The site on this nucleotidyltransferase from Bacillota posed a mixed chemical problem. A phenylalanine and several alanines offered a nonpolar surface, but among them lay charged and polar side chains, which are costly to bury without a partner. A binder had to accommodate both.

The target sequence: MDLHDSKETLLQQVKAAEKALAAFEKLATLKYPNDVERDAAIQRFKFSFEASWKAAKQYLYNIEGVDAGSPKSVIRSCREVHLLEGEEAVLALEMVNDRNLTVHTYDEELAIKIHKNLARYNCLLHQWVERMNDKVMKQSLKGKAPGVSTTSRALII

The starting design, an 83-residue minibinder: PLVTLADLRAFFERFDRFYFRNYPGFLGNPADALPPDVAAEFEAADDADLVGLTPAERQAKFIEGIETNIELLERLLEQDRAQ

Here is the predicted structure of the unmutated complex.
Amino acid sequence: MDLHDSKETLLQQVKAAEKALAAFEKLATLKYPNDVERDAAIQRFKFSFEASWKAAKQYLYNIEGVDAGSPKSVIRSCREVHLLEGEEAVLALEMVNDRNLTVHTYDEELAIKIHKNLARYNCLLHQWVERMNDKVMKQSLKGKAPGVSTTSRALII
Amino acid sequence: PLVTLADLRAFFERFDRFYFRNYPGFLGNPADALPPDVAAEFEAADDADLVGLTPAERQAKFIEGIETNIELLERLLEQDRAQ
């Protein structure tokens, strides 16, 4: 039973999410993707989403002492612990719905619709993962809270 | 060897099936357990290299899957743009 493993496990999950998101960004911002680019963007969205919410699940367990079991439960818990703001949590819940739609037989009209949201989802996921990393790094720096906040960078859409 | 869109989708369907449903952070909680009939079908289709993995081994396979995904997609995009 090692789902609540060390901070090293959490940092590995955050790092994997960051790698997936960097690759996703290149495709999420395309204005007129061809069929191959659109399919690739949706696949990178699926991986980036899975990597990000599973990192958040581990964060909640290790850092906040919360055991959330589903993507929507994780998102709601992240709002309650202030890892996501209210409007970000609403967008994240919409993102889960679009992720769920990608698990059925793929419809080209649906894929085009989902792709239009991918830039917003990429930006949200970057912010989410960056905040997890910042919180973990503050714990690594140890001990006394210095009162200095870490500035996060959001992707511009 | 060329990577096709069908190859990529087959990789994702296999990966999504095993890691999405078997990754401890998603499926390790009893509340997240698959219905028994779905679980039986999943086990019958088990890939030998995914059976019996520890949580750490499943995490490593998930990370490897992300890296493989990135590589295959980059090859597909390079092939497409070389036209």

All structures were computed, and each replacement's effect was inferred from those predictions rather than measured.

At the start, the binder presented its first and third helices to the target. Its Phe12, Phe15, Ile66 and Asn69 gathered around target Phe47, while its Arg9, Asp16, Glu67 and Glu74 formed salt bridges with target Asp39, Arg99, Lys19 and Arg44, respectively.

The first variant, Leu5Phe, altered a leucine in the binder's first helix that rested against target Asp39. It was predicted to bind more weakly than the starting design. The binder could no longer be placed reliably, so a poor fit for the larger, rigid ring was only a possible explanation.

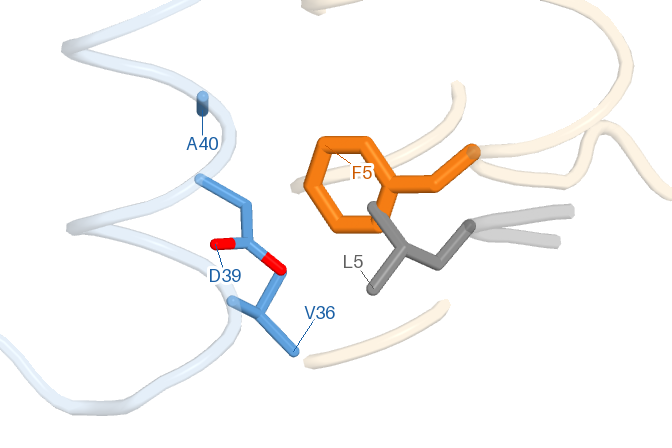
Leu5Phe is shown with the old side chain in gray, the new one in orange, and target Val36, Asp39 and Ala40 in blue. Dashes in these pictures mark polar contacts in a single prediction; only those that persist from model to model count as bonds in the text.

Gly65Leu + Glu74Gln + Asp80Phe changed the third helix. Gly65 had grazed target Phe47, Glu74 had paired with target Arg44, and Asp80 had hydrogen-bonded to target Asn34 while touching Val36. This variant ranked worse than the start and yielded no dependable binding geometry. Removing the charge opposite Arg44 may have mattered, but the replacements could not be judged separately.

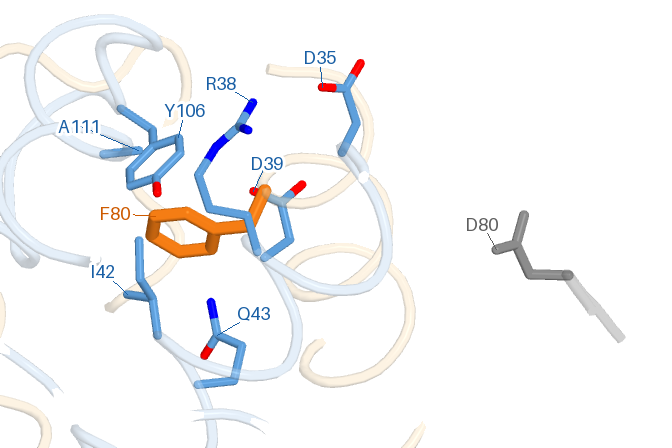
Asp80Phe appears near target Asp35, Arg38 and Asp39, with the variant laid onto the earlier design's pose.

In Leu5Pro + Ala60Glu + Gly65Phe, the residues facing target Asp39 and Phe47 changed along with a third-helix alanine that had no consistent partner. The combination underperformed the start in silico, and its placement was uncertain. Proline lacks the amide hydrogen used in helical hydrogen bonds, making it one plausible culprit.

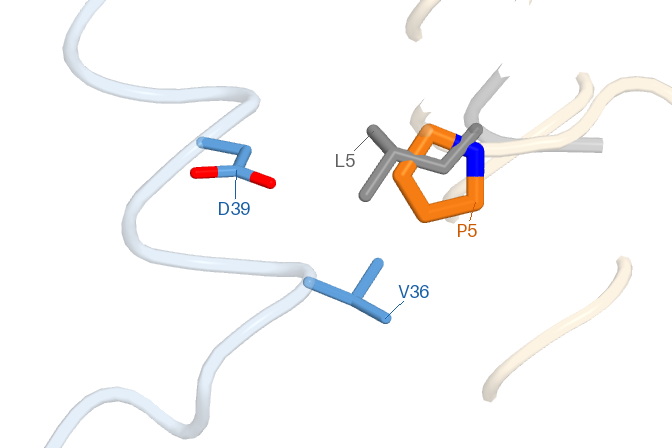
Leu5Pro is drawn beside target Val36 and Asp39.

Asn29Glu + Leu73Ser replaced a loop asparagine that made no lasting contact and a third-helix leucine that lay against target Ala40 and Arg44. It scored far above the start and became the best design so far. Ser73 hydrogen-bonded to Arg44, and the binder shifted, bringing its Leu8 against target Ala40 and Gln43. A small hydroxyl group may have suited the arginine better than a bulky hydrocarbon did, although Glu29, still without a steady partner, could also have contributed.

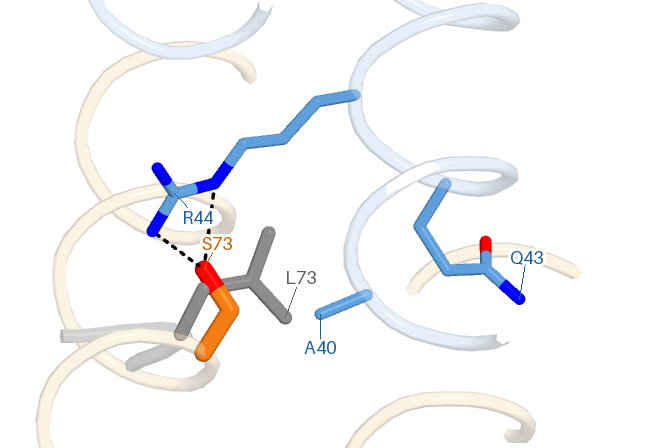
Leu73Ser is shown with target Ala40, Gln43 and Arg44.

On that new background, Leu77Tyr changed a third-helix leucine nestled among target Leu27, Val36 and Glu37. The replacement was expected to reduce affinity sharply. No trustworthy arrangement of the complex emerged, and the likely inference was that this patch had too little room for a phenol ring.

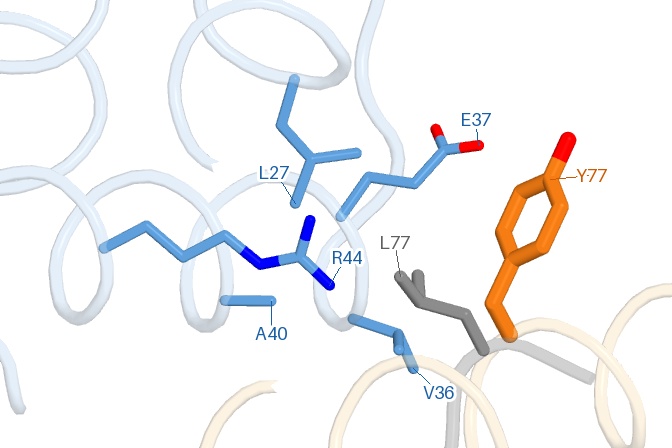
Leu77Tyr is seen among target Leu27, Val36 and Glu37.

Glu13Arg reversed the charge of a first-helix residue that had not steadily touched the target. The variant outperformed the best design so far in silico and was carried forward. Arg13 hydrogen-bonded to the backbone of target Val103, and the binder shifted again, forming salt bridges from its Asp16 to target Lys46 and from its Glu29 to target Arg76. Binder Phe20 left target Phe47 and Glu50. Arginine's reach and its ability to donate hydrogen bonds probably favored the new position.

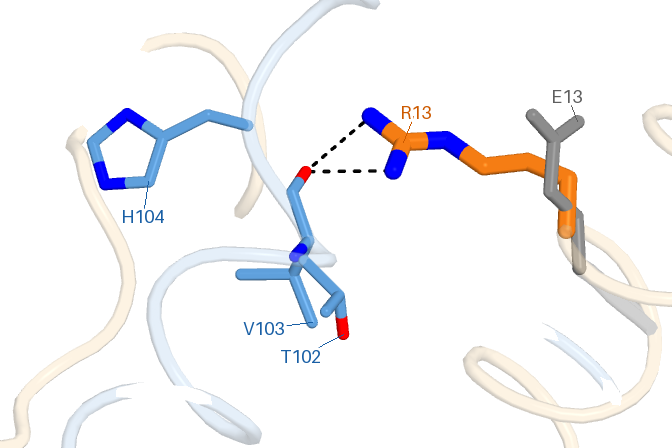
Glu13Arg is shown alongside target Thr102, Val103 and His104.

Next, Gly65Val added a side chain where the binder's glycine had only skimmed target Phe47. Predicted binding was about the same, and glycine stayed. Valine did settle against the ring, but binder Phe11 lost its contact with that same ring, suggesting that one nonpolar contact had been traded for another.

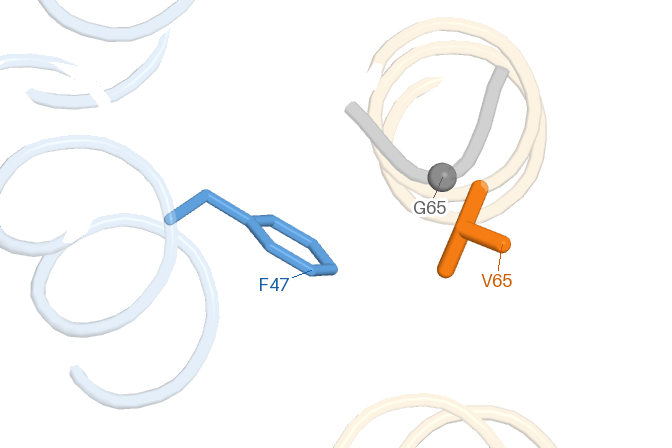
Gly65Val is drawn with target Phe47.

Phe26Ser + Leu27Trp + Gly65Phe combined that position with two in the binder's loop, where Phe26 had leaned on target Trp53 and Pro71 and Leu27 had brushed target Asn100. This variant was predicted to bind more tightly, and all three replacements were kept. Ser26 hydrogen-bonded to target Arg99, Trp27 lay across target Arg99, Asn100 and Val103, and Phe65 met target Phe47. Binder Glu29 also gained a hydrogen bond to target Ser70, while binder Asp16 lost its bridge to Arg99. The loop may have matched this polar surface better, but no single replacement could take the credit.

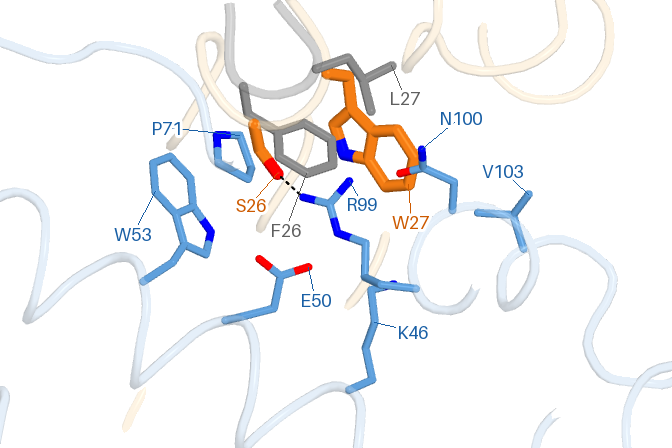
Phe26Ser + Leu27Trp are shown with target Trp53, Pro71, Arg99, Asn100 and Val103.

Tyr19Leu removed a first-helix tyrosine that touched target Glu50 and Lys54 and hydrogen-bonded to target Trp53 and the Glu50 backbone. It ranked better and became the best design so far. Leu19 retained only the contact with Glu50, but binder Phe11, Phe12 and Phe15 gained contacts with target Phe47, Thr102 and Lys46, respectively. The smaller side chain perhaps let the helix seat more comfortably, outweighing the hydrogen bonds lost here and elsewhere.

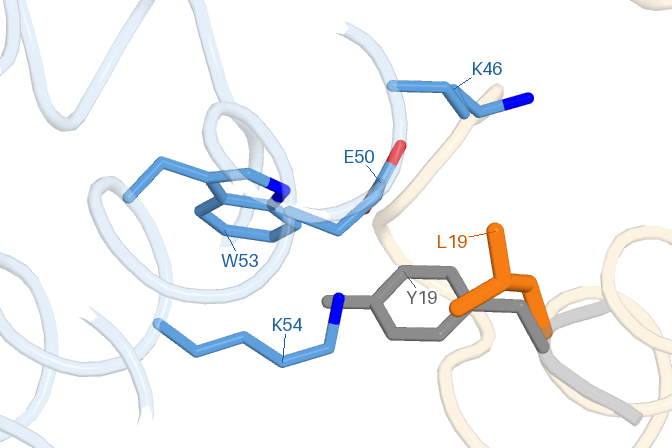
Tyr19Leu appears with target Lys46, Glu50, Trp53 and Lys54.

Ile66Leu moved the branch point of a third-helix side chain that sat against target Ala16, Lys19, Ala20 and Phe47. The ranking hardly moved, so isoleucine remained. Leucine gave up Ala16, which binder Ile63 then touched, and either isomer seemed able to fill this space.

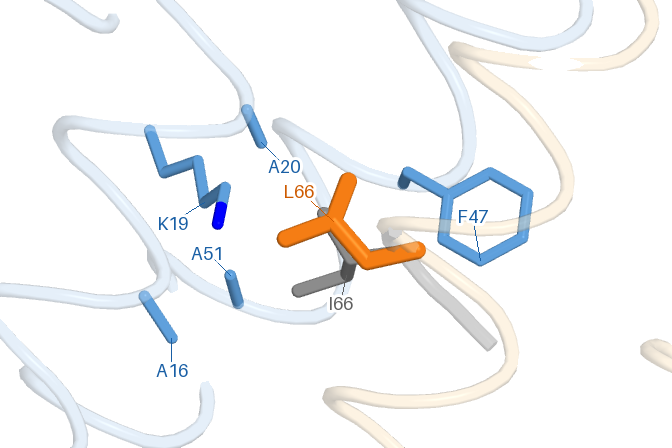
Ile66Leu is shown among target Ala16, Lys19, Ala20 and Phe47.

With Arg9Lys, the first helix changed where it formed a salt bridge with target Asp39 and contacted Tyr106. The variant scored about level with the best design so far and was not adopted. Lysine kept the bridge but lost the tyrosine, suggesting that the latter contact added little.

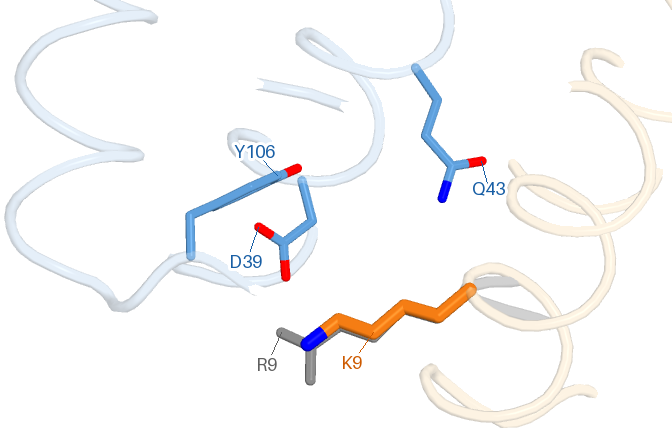
Arg9Lys is drawn near target Asp39, Gln43 and Tyr106.

Leu76Val shortened a third-helix side chain that rested on target Val36. Expected affinity was essentially unchanged, and leucine was retained. The new valine scarcely reached Val36, while binder Leu77 gained a contact with target Ala40 that may have compensated.

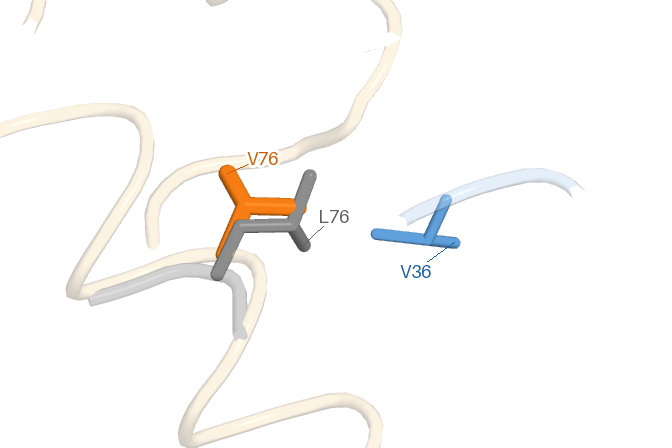
Leu76Val is seen beside target Val36.

Leu19Phe + Phe62Tyr involved both helices: binder Leu19 had touched target Glu50, and binder Phe62 had covered target Glu50, Ala51 and Lys54. The pair scored below the best design so far. Phe19 reached target Trp53 and Lys54 as well, and Tyr62 hydrogen-bonded to the target backbone at Phe47 and Ala51, yet binder Phe11 and Phe12 lost the contacts gained with Tyr19Leu. This fitted the idea that a ring at position 19 hindered seating of the first helix, although Tyr62 might have shared the blame.

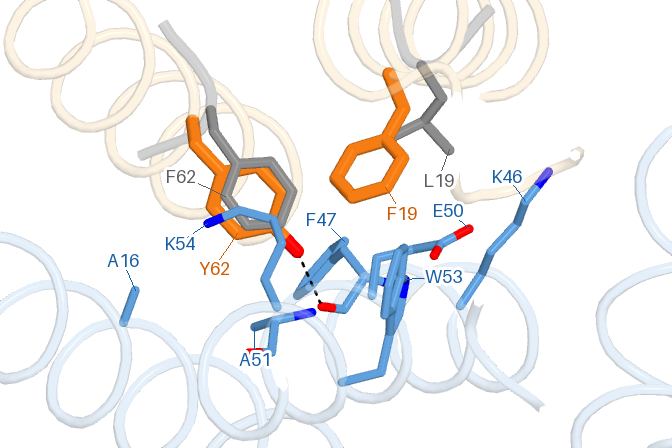
Leu19Phe + Phe62Tyr are shown with target Phe47, Glu50, Ala51, Trp53 and Lys54.

Phe15Asp + Glu29Arg replaced a first-helix ring lying against target Lys46, Phe47 and Glu50, together with the loop glutamate that engaged target Ser70 and Arg76. It was predicted to bind far more weakly. Asp15 still touched Phe47 and hydrogen-bonded to target Gln43, but Arg29 found no steady partner. Putting a carboxylate in a nonpolar cluster and a positive charge near Arg76 could each have been costly.

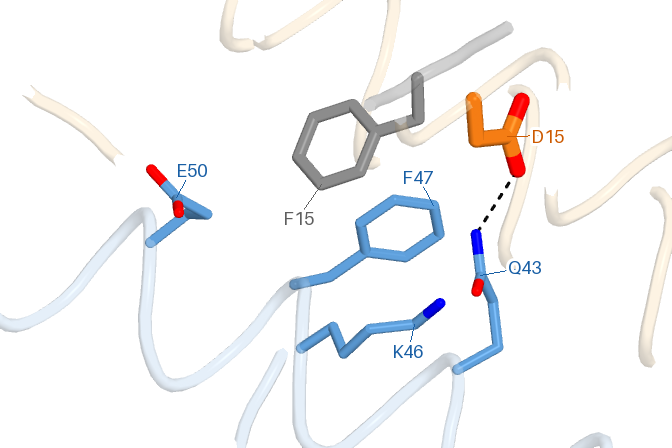
Phe15Asp is drawn with target Gln43, Lys46, Phe47 and Glu50.

In Phe12Ala + Asp80Leu, the original first-helix phenylalanine had contacted target Gln43, Lys46, Phe47 and Thr102, and the third-helix aspartate had contacted target Asn34 and Val36. The variant performed comparably in silico and was set aside. Ala12 kept only Gln43, and Leu80 only Val36. Binder Leu8 and Arg9 gained some packing, but the contacts did not readily explain why such losses were tolerated.

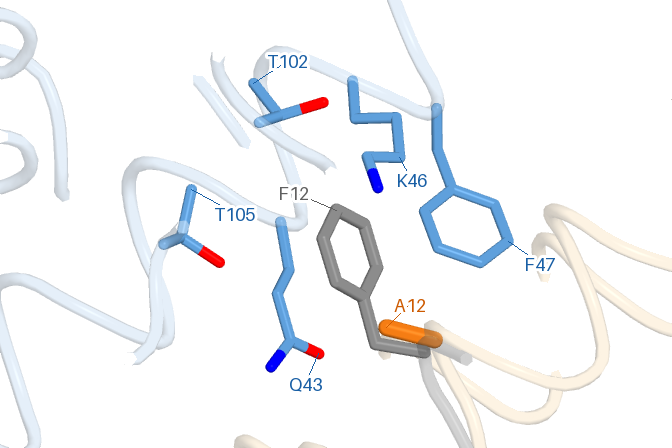
Phe12Ala appears among target Gln43, Lys46, Phe47 and Thr102.

Asp80Glu lengthened the binder's acidic side chain that hydrogen-bonded to target Asn34 and touched Val36. It ranked about the same, leaving aspartate in place. Glutamate held on to Val36 without the hydrogen bond, which again looked dispensable.

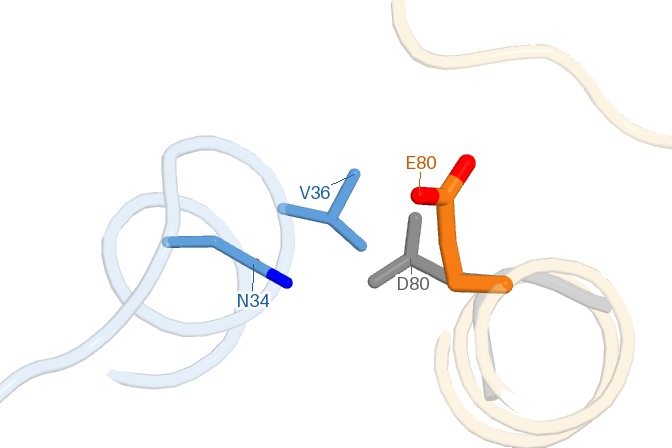
Asp80Glu is shown next to target Asn34 and Val36.

The best design overall was therefore the one reached with Tyr19Leu. It carried Glu13Arg + Tyr19Leu + Phe26Ser + Leu27Trp + Asn29Glu + Gly65Phe + Leu73Ser, ranked far better than the start, and had a confidently predicted interface.

Its sequence: PLVTLADLRAFFRRFDRFLFRNYPGSWGEPADALPPDVAAEFEAADDADLVGLTPAERQAKFIEFIETNIELSERLLEQDRAQ

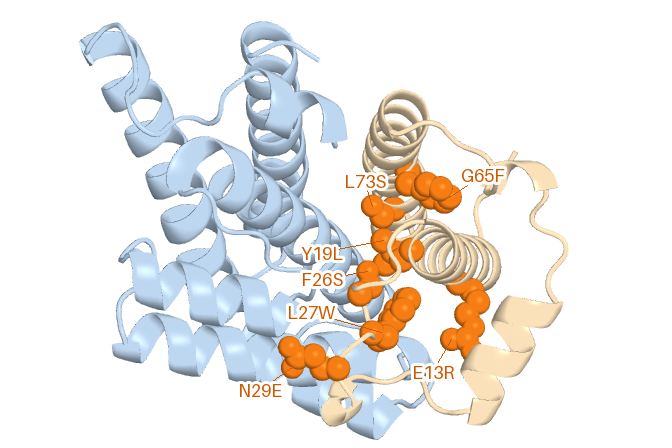
The whole final complex is shown with the target in pale blue, the binder in pale orange, and side chains that differ from the start as orange spheres.

What, then, did this target want from a binder? The predictions favored a nonpolar center, with binder Phe11, Phe15, Phe65 and either isoleucine or leucine at 66 around target Phe47, and binder Phe62 over target Ala51. Leucine was preferred to the aromatic residues tried at binder positions 5, 19 and 77.

Around that center, the favored designs supplied polar partners: a positive charge at 9 for target Asp39, arginine at 13 for the target's Val103 backbone, and acids at 16, 29, 67 and 74 for target Lys46, Arg76, Lys19 and Arg44. Serine at 73 also faced Arg44, and serine and tryptophan at 26 and 27 faced target Arg99, though these were tested only in combinations. Binder positions 12, 76 and 80 appeared more forgiving.

The predictions argued most strongly against tyrosine at 77 and against combining an acid at 15 with a positive charge at 29. They did not reliably reward extra contacts at any one position, and seemed instead to favor side chains that let their neighbors reach the target too.